# Editing a minibinder for a lysine-rich bacterial surface

An isoleucine sits on a strand of this target, a small greasy foothold in a neighborhood of lysines. The target comes from Eubacteriales and is annotated as a bacterial Ig-like (group 2)/fibronectin type III domain. Its designed partner was a 65-residue minibinder.

Target: MKIFCTVVVSSFVVTGAFGSSSWNMKKALAEDSSDADDTDAEEEDDDEDDEEDIEVDISKCKVTFDEDTHPYTGKAVKPEFTVSYVDEDGDDVDLEEGEDYSVIYSNNRKVSKNAKIKIKGITDNCTGTLVKTFAISKAKQKITAKNVSVSLSKKSVNLKAKCSTGTLKYKSSNTGVAVVDSNGKLNLKKKGKTIITIKAKASRNYKVAKKKITVTVK

Starting design: SSALASMSEDELMARFLKFLDKHIDDDDNDANWSNSNGSGGSSSSWDVDAAYQYFLRQLAEEAAA

That isoleucine is I195. In the starting design, F16 and L20 on the binder's second helix rested against it, while M13 and L17 lay along target T214. A long binder loop then brought aspartates to target K199, K210 and K212, set W33 against the stretch from K169 to K171, and passed S172 and S173 on its way to the third helix.

Every structure and effect described here was computed, not measured. A script chose the edits, and each trial was compared with the working design, the best one so far.

## 1. N35Y

According to the model, N35Y decreased binding to the target. Binder N35 sat in the long loop and only grazed target K169 and S182. With tyrosine there, the binder could not be placed with confidence. The ring may have crowded the loop, though such light contacts do not settle the cause.

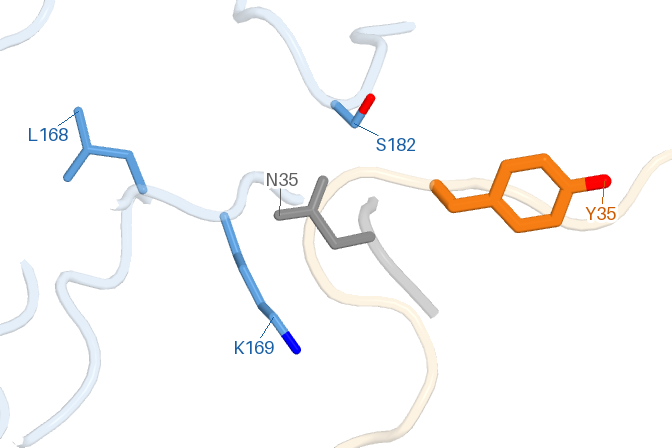
N35Y laid onto the earlier pose, with the old side chain in gray, the new one in orange, and target L168, K169 and S182 in blue. Here and below, any dashes link polar atoms that lie close in one sampled model; the text goes by what most predictions agree on, which may be fewer bonds.

## 2. W33Y

Per the prediction, W33Y appeared to boost binding. In this loop position, tyrosine met the same target residues as tryptophan had: K169, Y170, K171, T197 and K199. Either ring can lie against the hydrocarbon stems of lysines.

The pose shifted, however. Binder D26 traded its salt bridge with target K212 for one with K171, D27 gained a backbone hydrogen bond to K171, and D28 exchanged its backbone hydrogen bond to K199 for a salt bridge. Binder L20 lost touch with K212. The smaller ring may have let the acidic loop settle better among the lysines. W33Y was carried forward.

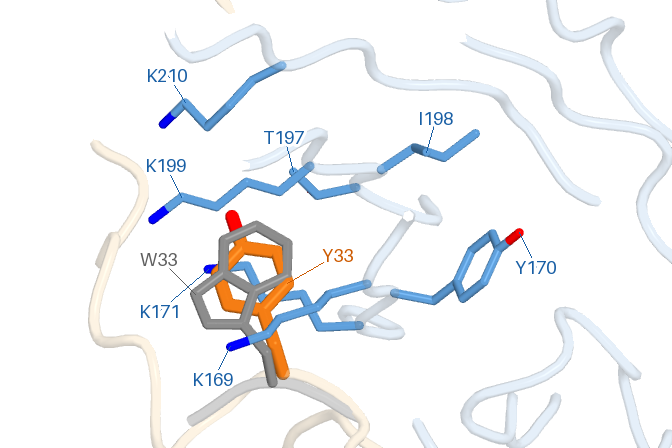
W33Y beside target K169, Y170, K171, T197 and K199.

## 3. L17I, Y33T, N35E and V48I

What L17I, Y33T, N35E and V48I did together was sharply reduce predicted binding. On the binder's helices, L17 had rested on target I195 and K212 through T214, and V48 on K193 and I195. In the loop, Y33 had lain among the lysines and N35 had made a backbone hydrogen bond to target S182. No reliable pose remained. Losing the ring is a plausible cause, but any of these edits could have contributed.

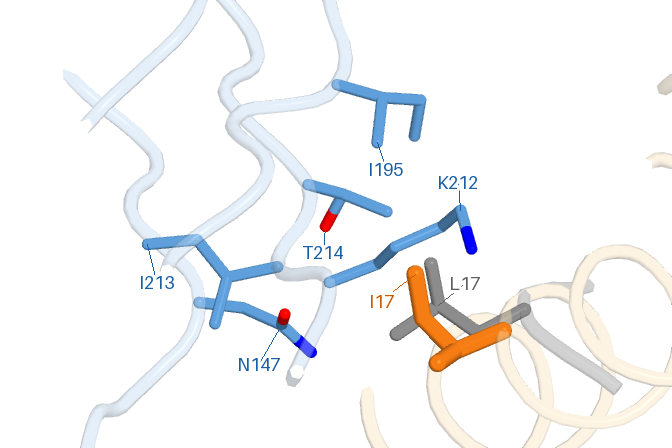
L17I near target I195, K212, I213 and T214.

## 4. S36A

The computed outcome for S36A, compared with the working design, was a wash. The loop serine had only brushed target S182, and alanine made no lasting contact. The hydroxyl apparently mattered little, and the working design stayed as it was.

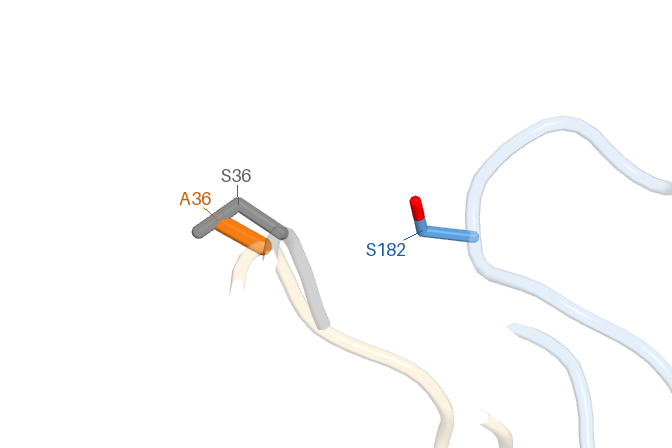
S36A with target S182.

## 5. Y33Q

Next came Y33Q, and predicted affinity worsened greatly. Tyrosine had spanned target K169 through K171, T197 and K199, whereas glutamine left the model unsure where the binder belonged. A flexible, polar amide probably could not replace the broad face of a ring against those side chains.

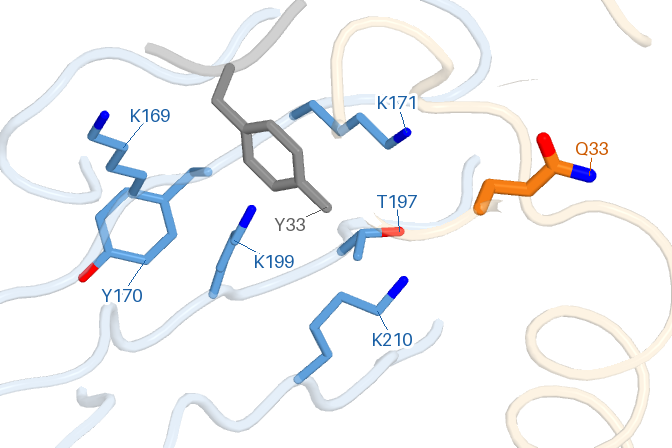
Y33Q laid onto the earlier pose, near target K169, Y170, K171, T197 and K199.

## 6. S43Q

The S43Q variant kept about the same predicted affinity. Binder S43 had skimmed the target loop from S173 to G176, and the longer glutamine formed a hydrogen bond to T175. An exposed hydrogen bond often just replaces one with water, which may be why it added nothing. The edit was not kept.

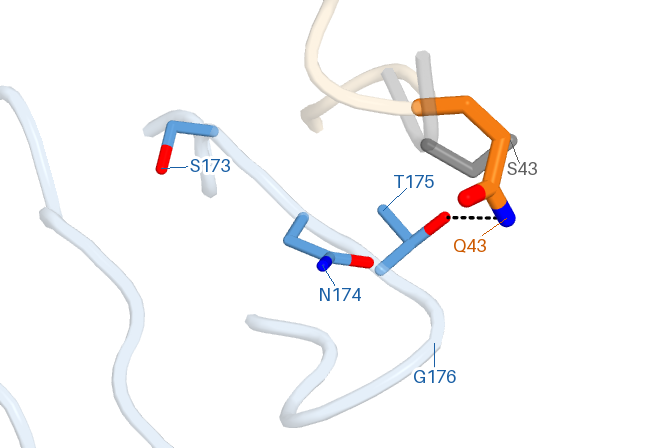
S43Q beside target S173, N174, T175 and G176.

## 7. E61A

According to the model, E61A left binding essentially unaffected. Neither glutamate nor alanine made steady contact with the target from this spot on the third helix. Elsewhere, binder S44 came to rest against target S173, to no evident benefit. The working design did not change.

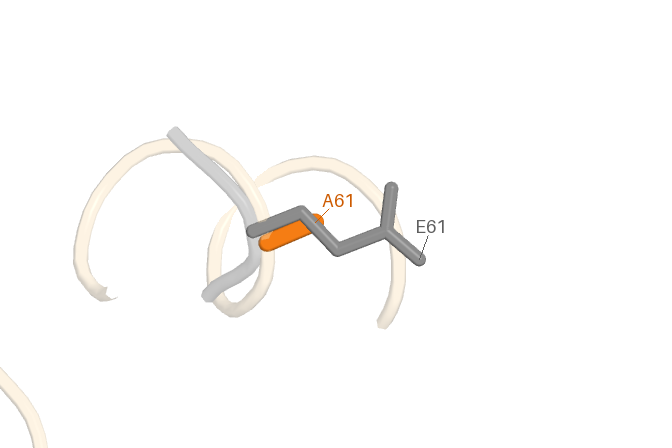
E61A, with no target residue close enough to draw.

## 8. L20P

Per the prediction, L20P appeared to compromise binding severely. Binder L20 had leaned on target I195, and the proline variant had no dependable pose. Proline lacks the backbone NH that a helix uses for hydrogen bonding, so it probably distorted the second helix, which also presented F16 and L17 to the target.

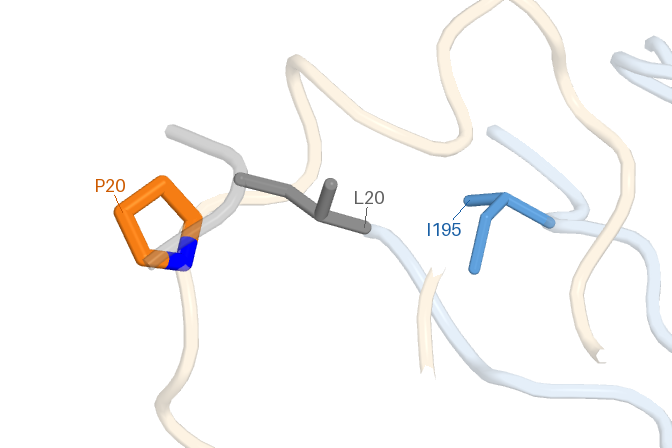
L20P laid onto the earlier pose, with target I195.

## 9. Y33N

What Y33N did, basically, was cut predicted binding by a large margin. The tyrosine's contacts around target K171 and K199 gave way to an uncertain placement. Asparagine is a shorter relative of glutamine, and their shared result suggests that this site wanted an aromatic surface more than a hydrogen-bonding group.

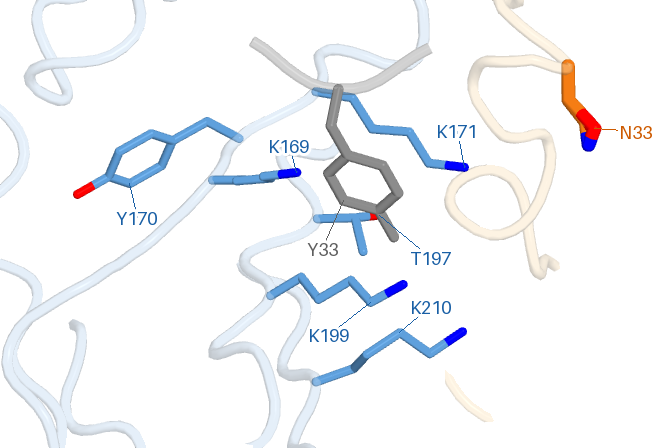
Y33N laid onto the earlier pose, near target K169, Y170, K171, T197 and K199.

## 10. E9H, D21Q, N32W and Y33D

The modelled outcome for E9H, D21Q, N32W and Y33D was a heavy loss. Binder E9 had only light contact with target S149, as did N32 with Y170 and K171. More was at stake at D21, which formed a salt bridge from the second helix to target K212, and at Y33. The variant could not be placed reliably. That fits the other losses of the ring, though the aspartate's own effect was not isolated.

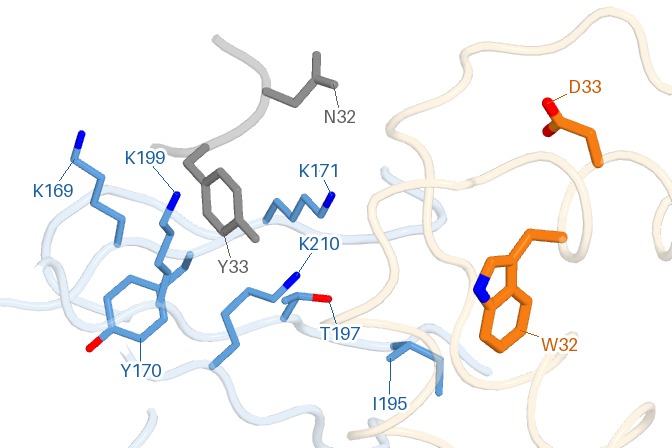
Y33D and N32W laid onto the earlier pose, near target K169, Y170, K171, T197 and K199.

## 11. L20V

With L20V, predicted affinity improved. Valine sat on target I195 just as leucine had, and unlike proline it kept the backbone NH of the helix. Elsewhere, binder D26 regained its salt bridge to target K212, and W46 settled against S173 with a hydrogen bond between their backbones. Binder G40 lost its backbone bonds to target S172 and V180.

A shorter hydrophobic side chain may have let the binder seat itself a little differently. L20V joined W33Y in the working design.

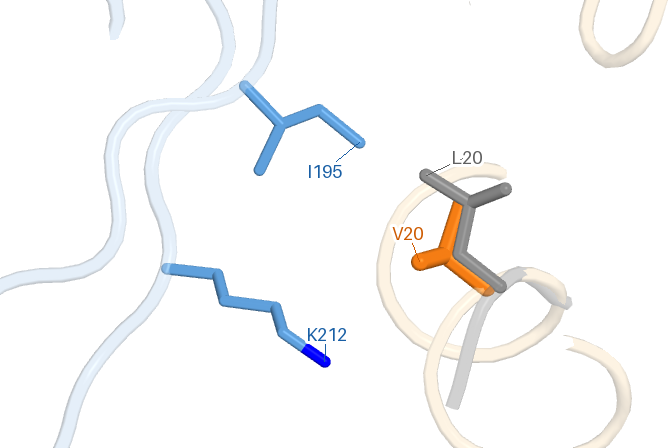
L20V with target I195 and K212, the old binder laid onto the new pose.

## 12. F16M

The F16M variant lost much of its predicted affinity. From the second helix, F16 had pressed on target I195, and with methionine no convincing pose emerged. Both side chains are hydrophobic, so the shape and rigidity of the ring probably mattered as well.

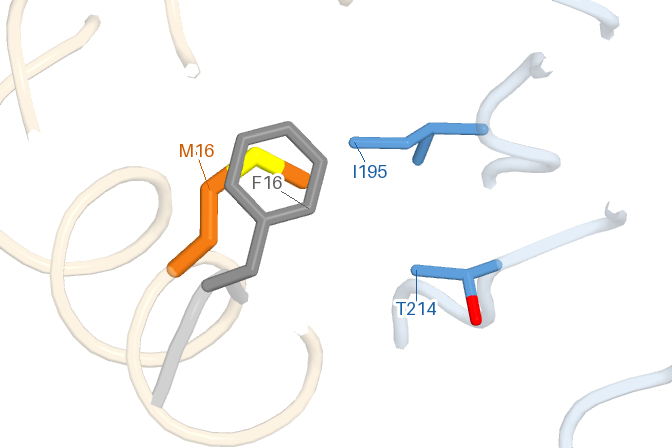
F16M near target I195 and T214.

## 13. M13T, D25W, D26E and W46Q

According to the model, M13T, D25W, D26E and W46Q together left binding about where it was. On the second helix, T13 kept methionine's contact with target T214 and added N147. Binder F16 also reached T214, while L17 slipped off I195.

In the loop, position 25 stayed clear of the target. E26 held the salt bridges to target K171 and K212 but lost the one to K210. Q46 gave up target I195, kept its contacts with S173 and added a backbone hydrogen bond to N174. Gains and losses may have cancelled, and none of these edits was kept.

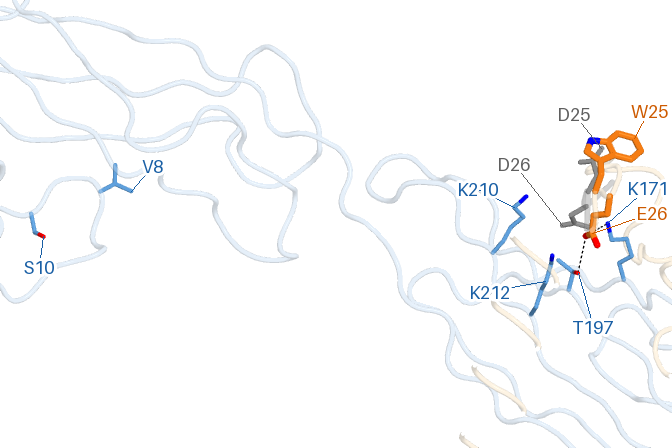
D26E and D25W with target residues including K171, T197, K210 and K212.

## 14. S45L

Per the prediction, S45L appeared to strengthen binding. The loop serine had grazed target S173 through T175, and leucine touched them just as lightly while also reaching S172. Binder D26 lost its salt bridge to target K212. These contacts do not explain the gain, but S45L became part of the working design.

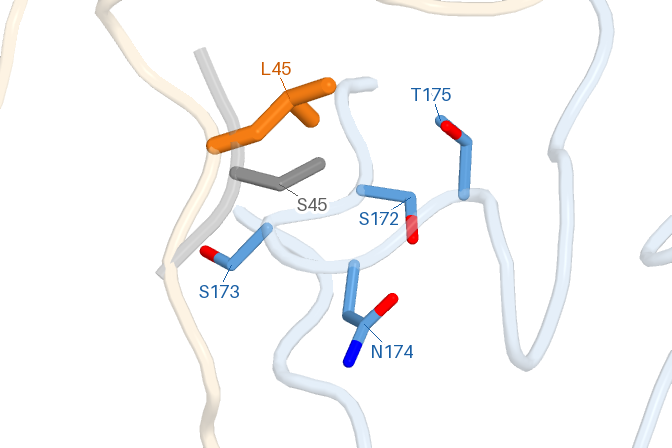
S45L beside target S172, S173, N174 and T175.

## 15. N37Y

What N37Y did was leave predicted binding as it was. The loop asparagine had made glancing contact with target T175, and tyrosine found no steady partner. The position seemed to have room for a ring but little use for one, and N37 stayed.

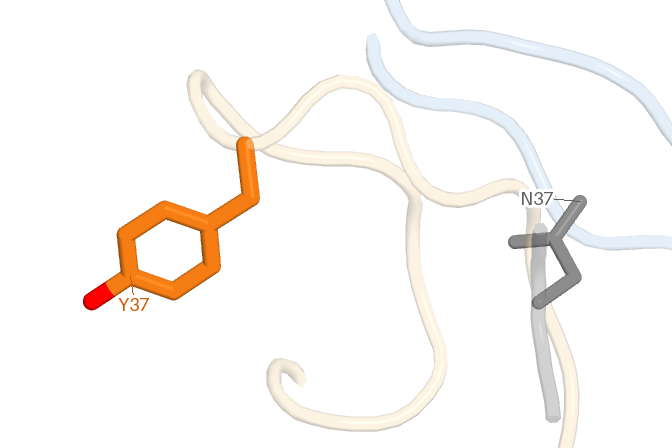
N37Y, with the old binder laid onto the new pose and no target residue close enough to draw.

## 16. E9L, F16Y, D30Q and L45A

Against the working design, the computed outcome for E9L, F16Y, D30Q and L45A was a large loss. Binder E9 had only brushed target S149, and L45 the stretch from S172 to T175. F16, however, had rested on target I195, and D30 had paired with K199. The variant had no trustworthy pose. A hydroxyl beside a hydrophobic contact and a missing negative charge are both suspects, but this trial could not separate the edits.

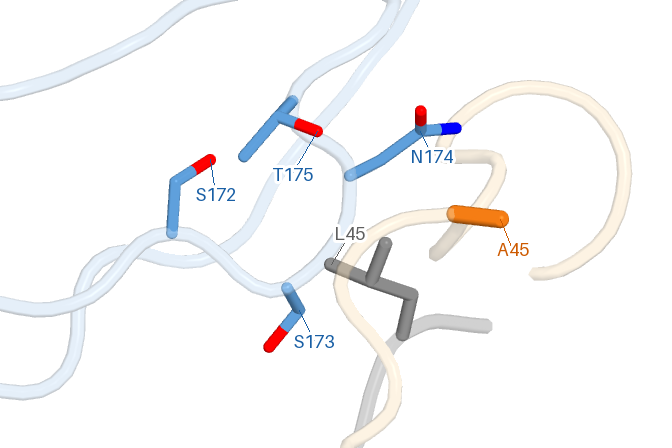
L45A laid onto the earlier pose, beside target S172, S173, N174 and T175.

## 17. A31K

Then came A31K, and predicted affinity worsened. Neither residue made steady target contact at this loop position, but binder W46 lost its backbone hydrogen bond with target S173. A positive charge next to the binder's aspartates may have disturbed the loop or weakened its attraction to the target's lysines. The edit was dropped.

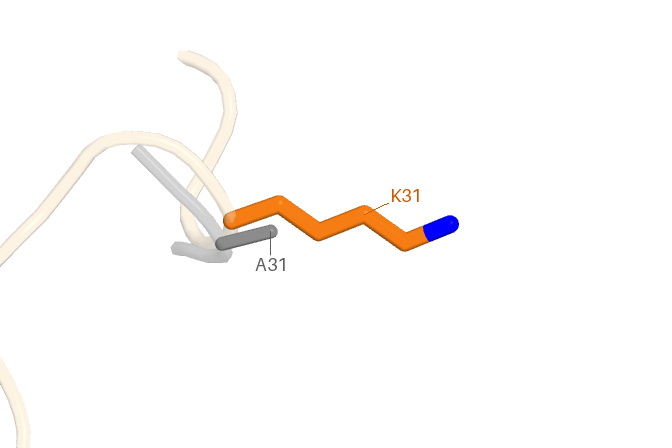
A31K, with no target residue close enough to draw.

## 18. D25P, L45Q, E61A and A63L

The variant carrying D25P, L45Q, E61A and A63L gained predicted affinity. Where binder L45 had merely skimmed the target, Q45 lay against N174 and T175 and formed hydrogen bonds to the backbones of S172 and T175 and to the T175 side chain. An amide suits such a polar stretch because it can both donate and accept hydrogen bonds.

Binder position 25 in the loop and positions 61 and 63 on the third helix had no steady target contact before or after, and E61A alone had been neutral earlier. The contacts point toward Q45, but no variant isolated it, so the gain belongs to the set. All four edits were kept.

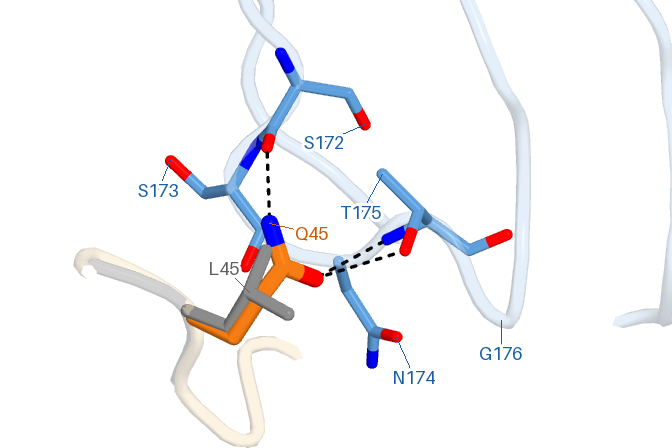
L45Q beside target S172, S173, N174, T175 and G176.

## The final design

The best design came from trial 18 and was predicted to bind far better than the start, with a confidently modelled interface. It differed from the start by L20V, D25P, W33Y, S45Q (by way of leucine), E61A and A63L.

Final design: SSALASMSEDELMARFLKFVDKHIPDDDNDANYSNSNGSGGSSSQWDVDAAYQYFLRQLAAELAA

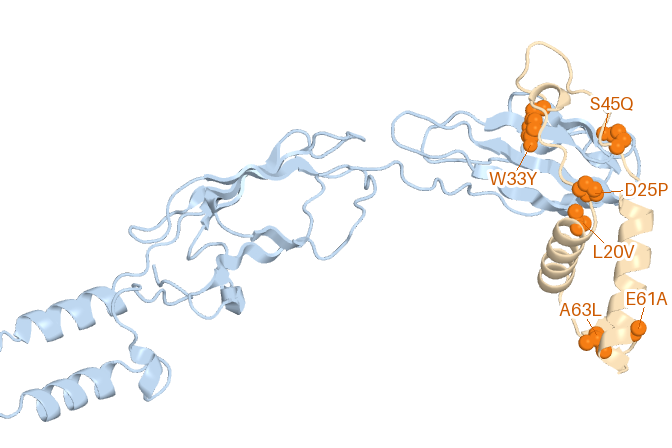
The whole final complex, with the target in pale blue, the binder in pale orange, and side chains that differ from the start as orange spheres.

## What this target wants from a binder

The predictions favored hydrophobic cover for target I195, supplied by binder F16, L17 and V20 along with W46 and V48. Phenylalanine did far better than methionine at position 16, and valine beat leucine at 20. Next to this patch, binder M13 met target T214, while D49 and Y52 lay against K193.

Among the target's lysines, the predictions favored an aromatic ring at binder position 33, with tyrosine ahead of tryptophan. Around it, acidic binder residues at 21, 26, 28 and 30 paired with target K171, K199, K210 and K212. Along target Y170 to T175, the best design relied on backbone pairing from binder S34 and W46 and placed a hydrogen-bonding glutamine at 45, although leucine had also improved on serine there.

The edits to avoid, by these predictions, were an amide in place of the ring at 33, methionine at 16, proline in the helix at 20, tyrosine at 35 and lysine at 31. The single edits tried at binder positions 36, 37, 43 and 61 made little difference.